# How Side-Chain Changes Play Out in a Minibinder Against an ERCC4 Domain-Containing Protein

The target is an ERCC4 domain-containing protein from *Dethiobacter* sp.; the sequence shown may be one domain of it.

Target sequence: MRYHYSEKEIKTLAACLTILHDTREQENGHILSWLDKSGIPHKQRSLQTGDYSIMLPACPELGLPRDIYLAAAVERKSGVDELVETMKDRTRFENELIRGQQLEFFVVLVEDADGYGKIVRGEYRSKYEPKALQASLAALSLRYSCPVHFVPREHSARWMYSHLYWHALERLRRPPAAAWHWRNGSGCPDPTASEALKNVARNERG

Starting minibinder, the first parent sequence: MSPVERFYERLKRERLSAAEVRAFARSVSLEELRLAHFIFLQYFHYELDKDDPLVEEYFRVLAELGERVR

Predicted starting complex, target first:
């Protein structure tokens, strides 16, 4: 049922992994600059869930006839104030968390290394009571399996790329082969795609 | 083309209700359901118009499929 990519094929596919950033994402120049400097491909795409995700471009010679959008995303908050305003719009935020629960990896990344400390001390603009905020964050994170991480703004790109990339790499090691190749599943497969699948199978036995 | 792939093309063309998507998902084998879950995940998260009025209902269906394929 499933093909197993060789280490060489995994390296080939992984080199093409592309970061997606939502079309409405703003004030992210520090993230885009880091990606450019690091030589990491990226492009805009409207995302239903999160602000950043990752995709694997089509590779017909390895049996991937279409782009694969990996089930991983990061929701970025530029600081504690934005996080608190999000928490005040509970229904809208919970709807996003419900959507994110269907992903294999989904987290909220807050660009403030001291952000949790500020939450404990009430050092934010809203009157949201600090203990209530702490309880709500913990409850939502546990209920929807969505951690909240606090990192320095200058490291947010590195953090999100590391986690999106390694999620993708783990999926490359255990691909849901039928699902990734579905585009031609009922028709005559592209001969190139078929040969790639046969080669992967032979390598697995050898 | 598999029944799931035919339904996906219909869903894109006709904007089916969440109840119709749910009914289809209940009519297929477990193997077909895993393909449906992946295809619907691709569509709902990455292809569907963000302002689509059925978005929340579709995601509730997706959550149900996720539980069944776990």
């Amino acid at each position: 049922m499933r093909y197993h990519y060789s280490e060489k094929e995994i390296k080939t596919l992984a080199a093409c992994l592309t970061i997606l950033h939502d079309t409405r994402e703003q004030e992210n120049g520090h993230i885009l600059s880091w990606l450019d400097k690091s030589g990491i491909p990226h492009k805009q795409r409207s995302l239903q869930t999160g602000d950043y995700s990752i995709m694997l471009p089509a590779c017909p010679e390895l049996g991937l006839p279409r782009d694969i959008y990996l089930a991983a995303a990061v929701e970025r908050k530029s600081g504690v104030d934005e996080l608190v305003e999000t928490m005040k719009d509970r229904t809208r935020f919970e709807n996003e968390l419900i959507r994110g629960q269907q992903l294999e990896f989904f987290v909220v990344l807050v660009e403030d290394a001291d952000g949790y400390g500020k939450i404990v001390r009430g050092e934010y603009r809203s009157k949201y009571e600090p203990k209530a905020l702490q309880a709500s964050l913990a409850a939502l994170s546990l209920r929807y399996s969505c951690p909240v991480h606090f990192v320095p703004r200058e490291h947010s790109a590195r953090w999100m790329y590391s986690h999106l990339y390694w999620h993708a790499l783990e999926r490359l090691r255990r691909p849901p082969a039928a699902a990734w190749h579905w585009r031609n599943g009922s028709g005559c497969p592209d001969p190139t795609a078929s040969e790639a699948l046969k080669n992967v199978a032979r390598n697995e036995r050898g | 083309m598999s029944p799931v792939e035919r339904f996906y093309e219909r869903l894109k063309r006709e904007r089916l209700s969440a109840a119709e998507v749910r009914a289809f998902a209940r009519s297929v084998s477990l193997e077909e359901l895993r393909l449906a879950h992946f295809i619907f995940l691709q569509y709902f998260h990455y292809e569907l118009d963000k302002d689509d009025p059925l978005v929340e209902e579709y995601f509730r269906v997706l959550a149900e499929l996720g539980e069944r394929v776990r």

All structures here are computed models, and each ranking rests on a predicted interface score; nothing was measured.

## The first helix and the loop after helix 3

The first mutant carried E5I, in the binder's helix 1. It ranked level with the parent sequence, which stayed in place. In the parent, E5 lay against the target's W182. The mutant's model was too uncertain to show where I5 went, so the contacts cannot say why the swap made no difference.

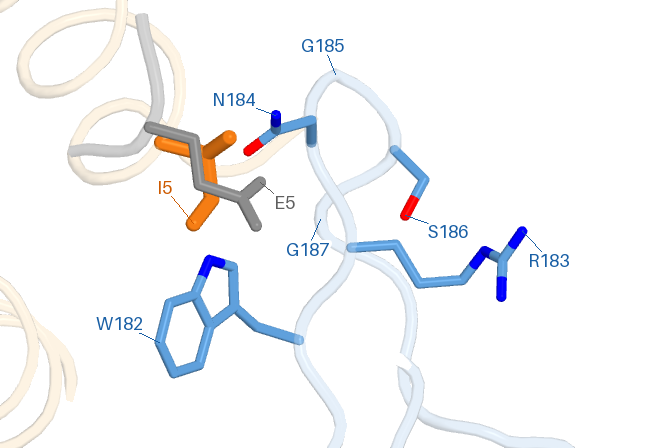
Close-up of E5I near the target's W182 and R183, with the old side chain in gray, the new one in orange and the target's residues in blue. Each close-up shows one of several predicted models, with close polar atoms joined by dashes; some don't hold up in repeat predictions, and the text doesn't count them.

K50R changed the loop that follows helix 3, and this mutant ranked higher, becoming the new parent sequence. K50 had packed on the target's R24 and Q48, with its side chain hydrogen-bonded to the backbone of L47, despite sitting near the like charge of R24. R50 was still close to R24, but it formed a salt bridge with the target's D22 and hydrogen bonds to T23 and S46. The pairing with acidic D22 probably helped to offset the repulsion from R24.

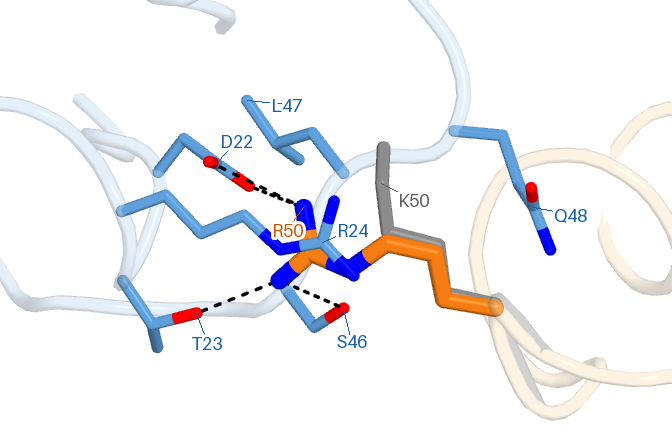
Close-up of K50R beside the target's D22, R24 and S46.

## The third helix

L35E put a charge on helix 3 where there had been a greasy side chain. The predicted ranking did not move, and the parent sequence was kept. Both L35 and E35 packed on the target's A179. Alanine is small, so there was perhaps little greasy contact to lose.

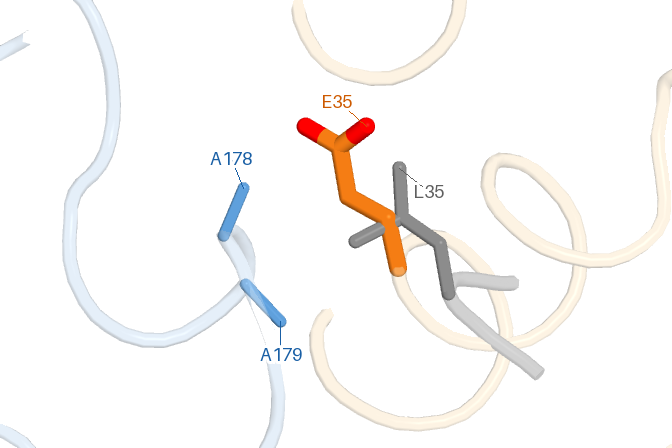
Close-up of L35E against the target's A178 and A179.

Further along the same helix, H45Q was computed to be favorable, and it was carried forward. H45 had packed on the target's R99 and L103. Q45 rested on T49 instead, its side chain hydrogen-bonded to the backbone of T49 while its own backbone bonded with that of Q48. Elsewhere, the binder's Y46 gained contact with L20, and R50 lost its packing on S46. A neutral, polar amide seems well suited to the exposed backbone of this target loop.

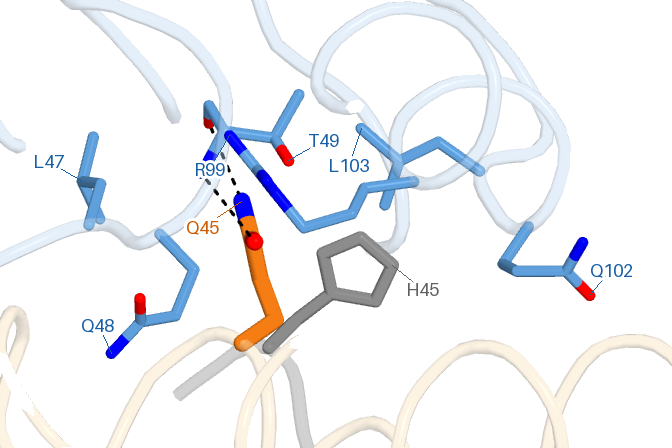
Close-up of H45Q near the target's Q48, T49, R99 and L103.

The next mutant combined L41Y + R50Y + V55M, spread over helix 3, the loop and helix 4. It ranked far lower, so the parent sequence stayed. Before the change, L41 packed on the target's L103, V55 packed on Q48, and R50 held its salt bridge with D22 along with a side-chain hydrogen bond to the backbone of L47. The model of the mutant was not reliable enough to show what replaced these contacts. Tyrosine has no positive charge to offer D22, which may be part of the loss, but the three mutations came together and the blame cannot be divided among them.

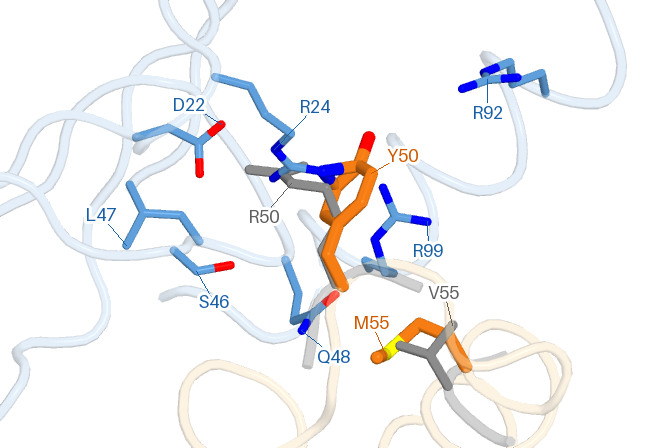
Close-up of R50Y and V55M near the target's D22, R24, L47 and Q48.

Back on helix 1, E5D shortened an acidic side chain without changing its charge. It ranked about the same as the parent sequence, which was retained. E5 had packed on W182 and hydrogen-bonded through its side chain to the backbone of the target's R183. D5 only grazed W182, and the binder's I39 also lost its packing there. That so much contact could go without a change in rank suggests that this edge contributes little to the predicted binding.

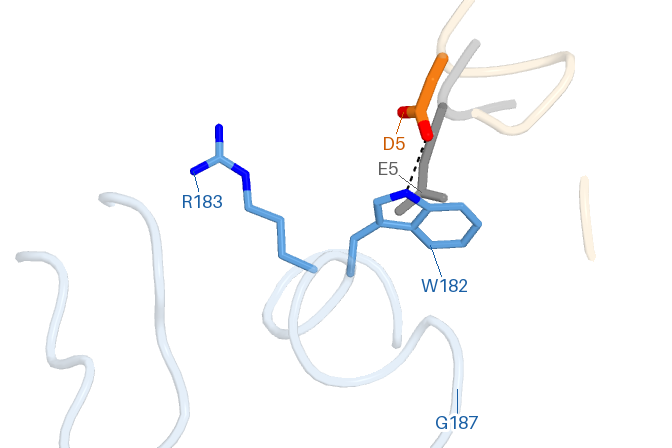
Close-up of E5D near the target's W182 and R183.

Position 45 came up again with Q45L, which ranked lower and was not kept. L45 turned to the target's A71 and L103, giving up the backbone bond with Q48 and the side-chain bond to the backbone of T49. Other contacts changed too: Y8 gained packing on N184, while E5 lost its bond to R183 and D49 its backbone bond to Q48. Leucine's side chain cannot hydrogen-bond, and its new greasy contacts apparently did not make up for that.

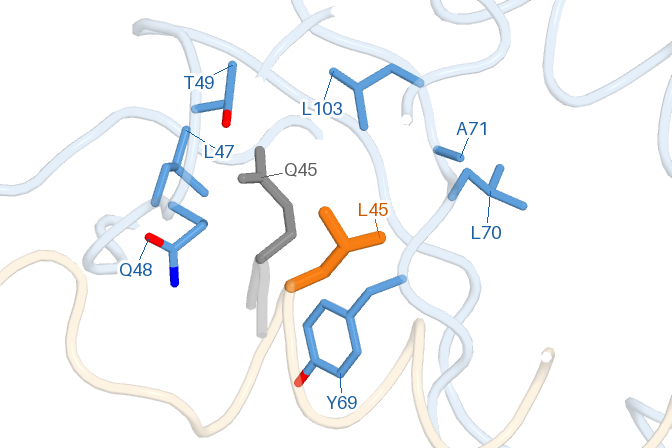
Close-up of Q45L near the target's Q48, T49, A71 and L103.

Y46N, one residue further on, was computed to be unfavorable, leaving the parent sequence unchanged. Y46 packed on the target's L20, L47 and Y69, and its side chain hydrogen-bonded to S53 and to the backbone of L70. N46 kept packing only on Y69, along with the hydrogen bond from its own backbone to R45. The bond from E5 to R183 disappeared as well. Asparagine is smaller and has no aromatic ring, so it probably could not fill the space the tyrosine had occupied.

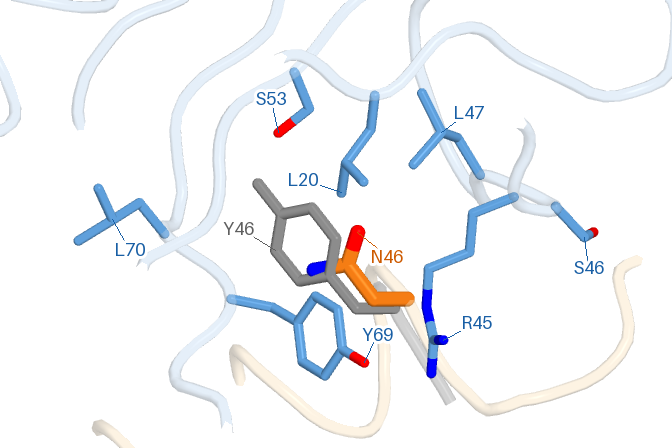
Close-up of Y46N among the target's L20, L47, S53, Y69 and L70.

L35N + Q45T + D51Q changed two helix 3 positions and one in the loop. The mutant ranked far lower, and the parent sequence stood. In that parent, L35 packed on A179, Q45 made its bonds to Q48 and T49, and D51 had no lasting contact with the target. No trustworthy arrangement emerged for the new side chains. Threonine is shorter than glutamine and may not reach the same backbone, but nothing here separates its effect from those of the other two mutations.

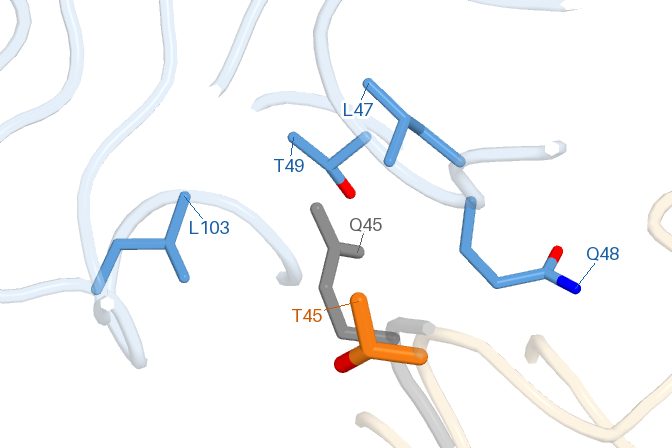
Close-up of Q45T, laid onto the earlier design's pose, near the target's Q48, T49 and L103.

## The fourth helix and its surroundings

L65I swapped one greasy side chain for another of the same size, near the end of helix 4. It ranked far higher and became the parent sequence. Neither L65 nor I65 touched the target. The one change at the interface was elsewhere, where the binder's E47 formed a salt bridge with the target's R66. The contacts do not explain why a change at position 65 should bring this about, or whether that bridge accounts for so large a gain.

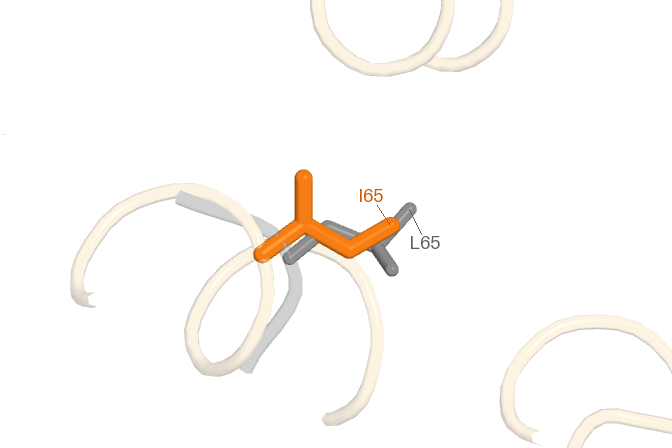
Close-up of L65I, with no target residue near enough to be drawn.

E56Q, at the start of helix 4, removed a negative charge while nearly preserving the side chain's shape. The mutant ranked lower, and the parent sequence was kept. E56 had formed a salt bridge with the target's R99; Q56 made a hydrogen bond to R99 instead and packed on N95. The bridge between E47 and R66 was also lost. A neutral amide attracts arginine less strongly than a carboxylate does, which fits the drop.

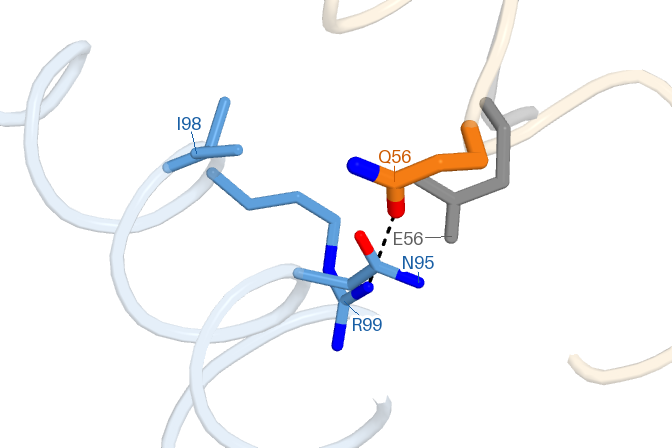
Close-up of E56Q near the target's N95 and R99.

With L54E, a charge replaced a greasy side chain that did not face the target. This was computed to be unfavorable, and the parent sequence remained. Position 54 made no lasting contact before or after. Around it, R50 gained a hydrogen bond to S46 and E56 gained packing on N95, but E47 lost its bridge to R66. These mixed shifts do not settle the matter; a charge may simply fit poorly among the binder's own greasy side chains.

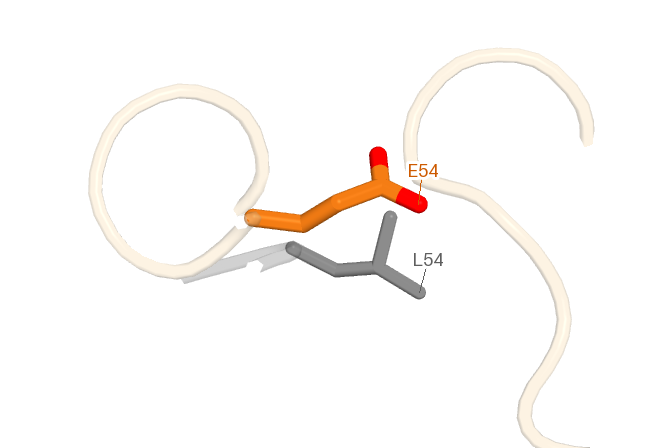
Close-up of L54E, with no target residue near enough to be drawn.

E5P returned to helix 1 and left the ranking about where it was, so the parent sequence was unchanged. P5 packed on W182, as E5 had, and also on the target's G185 and S186. F59 gained contact with Q102, while F38 lost W182 and E47 lost R66. The extra packing near position 5 may have been balanced by those losses.

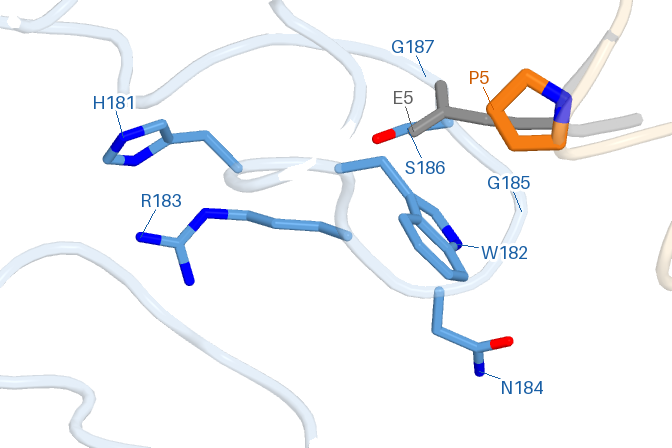
Close-up of E5P near the target's W182, G185 and S186.

A63N, on helix 4, also ranked level with the parent sequence and was not carried forward. A63 had only brushed the target's Q102, whereas N63 packed on it and hydrogen-bonded to it. A polar side chain gives up contact with water to make such a bond, which may be why the gain did not show.

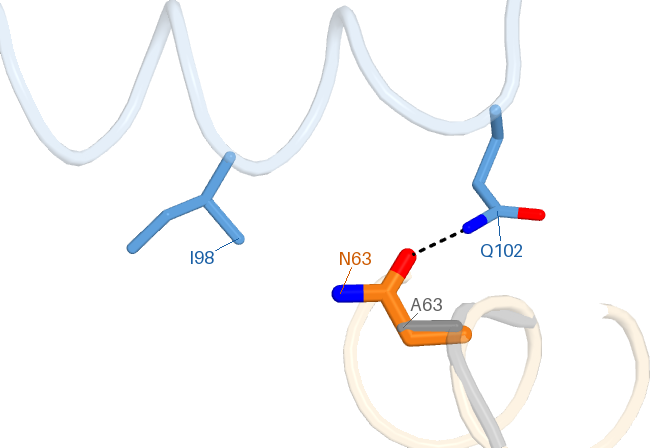
Close-up of A63N beside the target's Q102.

## Helix 1, helix 2 and the loop

E5I + R6A + R50K joined two helix 1 mutations to one in the loop. Together they ranked higher, and the triple mutant became the parent sequence. I5 packed on W182, as E5 had. Position 6 touched nothing on the target before or after. K50 kept the salt bridge with D22, the packing on R24 and the side-chain bond to the backbone of L47, and added a hydrogen bond from its own backbone to S46. Elsewhere, Q45 gained a side-chain bond to the backbone of Q48 and F59 gained packing on Q102, while F38 lost W182. Lysine still supplies the positive charge that suits D22, but the gain belongs to the trio. E5I alone had made no difference in an earlier parent.

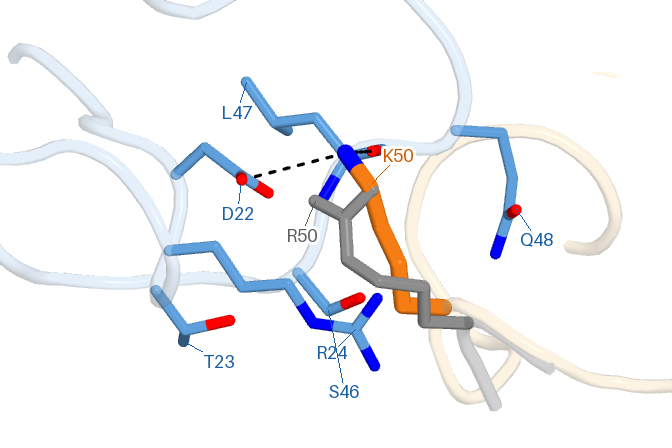
Close-up of R50K near the target's D22, R24, S46 and L47.

A25F placed a large aromatic ring on helix 2, away from the target. It ranked lower, and the parent sequence was retained. Position 25 made no contact in either model, yet the whole binder shifted. F38 gained A179, L41 gained Q102 and Q45 gained a bond to T49, while Y8 lost its hydrogen bond and packing on R66, and K12 moved away from that same arginine. The added bulk may have disturbed how the binder's helices sit together.

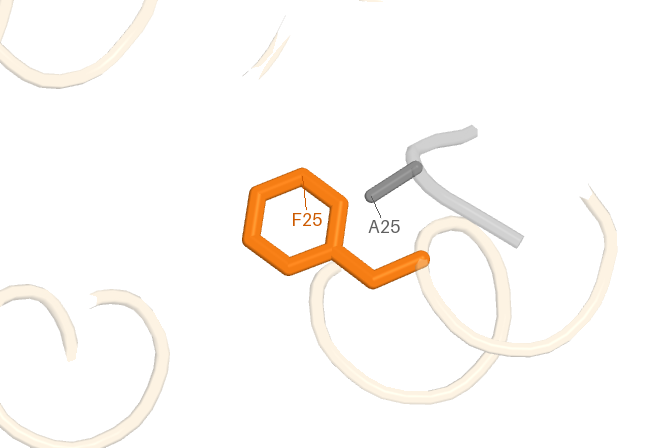
Close-up of A25F, with no target residue near enough to be drawn.

D51V, in the loop, ranked far lower, and the parent sequence held its place. D51 had made only slight contact with the target's R24, and the mutant's model was too unsure to show what V51 did. Valine removes a negative charge close to an arginine, which may account for some of the fall, though such a light contact hardly explains all of it.

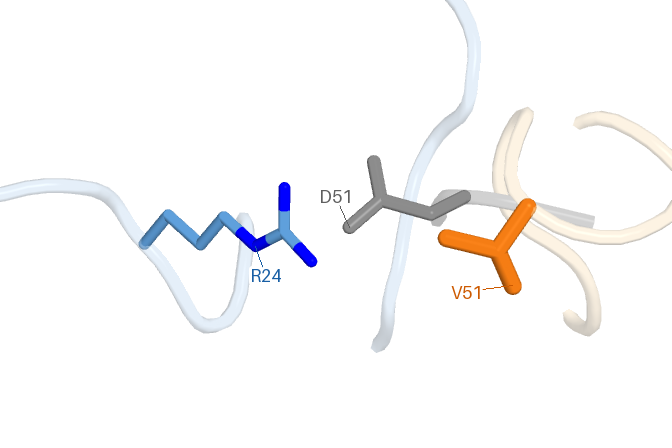
Close-up of D51V, laid onto the earlier design's pose, near the target's R24.

The best design overall was therefore the E5I + R6A + R50K mutant, predicted to rank far higher than the starting minibinder. It differs from that start by E5I, R6A, H45Q and L65I, with position 50 back to lysine.

Final sequence: MSPVIAFYERLKRERLSAAEVRAFARSVSLEELRLAHFIFLQYFQYELDKDDPLVEEYFRVLAEIGERVR

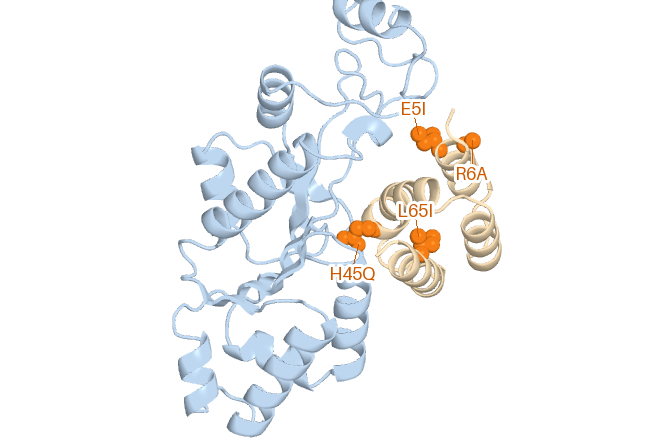
The whole final complex, with the target in pale blue, the binder in pale orange and the side chains that differ from the start as orange spheres.

## What this target wants from a binder

The predictions favor a polar end to helix 3. At position 45, glutamine, which can bond to the backbone around T49, ranked above both histidine and leucine; threonine was tried only in a group that fell. At position 46, a tyrosine filling the space between L20, L47 and Y69 is favored over asparagine.

Charge should complement the target. Position 50 suits a basic side chain facing D22. Arginine beat lysine when tested alone, yet lysine returned within a favorable trio, so the choice between them stays open. An acidic residue is favored at 56, opposite R99, and aspartate at 51, near R24; losing either charge was computed to be unfavorable.

Position 5, beside W182, tolerated isoleucine, aspartate and proline, so it is an unpromising place to look for large gains by itself. Position 35 accepted glutamate, and asparagine at 63 brought no benefit despite its new contacts.

Residues that never touch the target still matter. The predictions favor isoleucine at 65, and they disfavor a charge at 54 or a bulky ring at 25. F38, F59 and L62 also pack on the target in the final model, but none of them was varied, so their importance remains an assumption.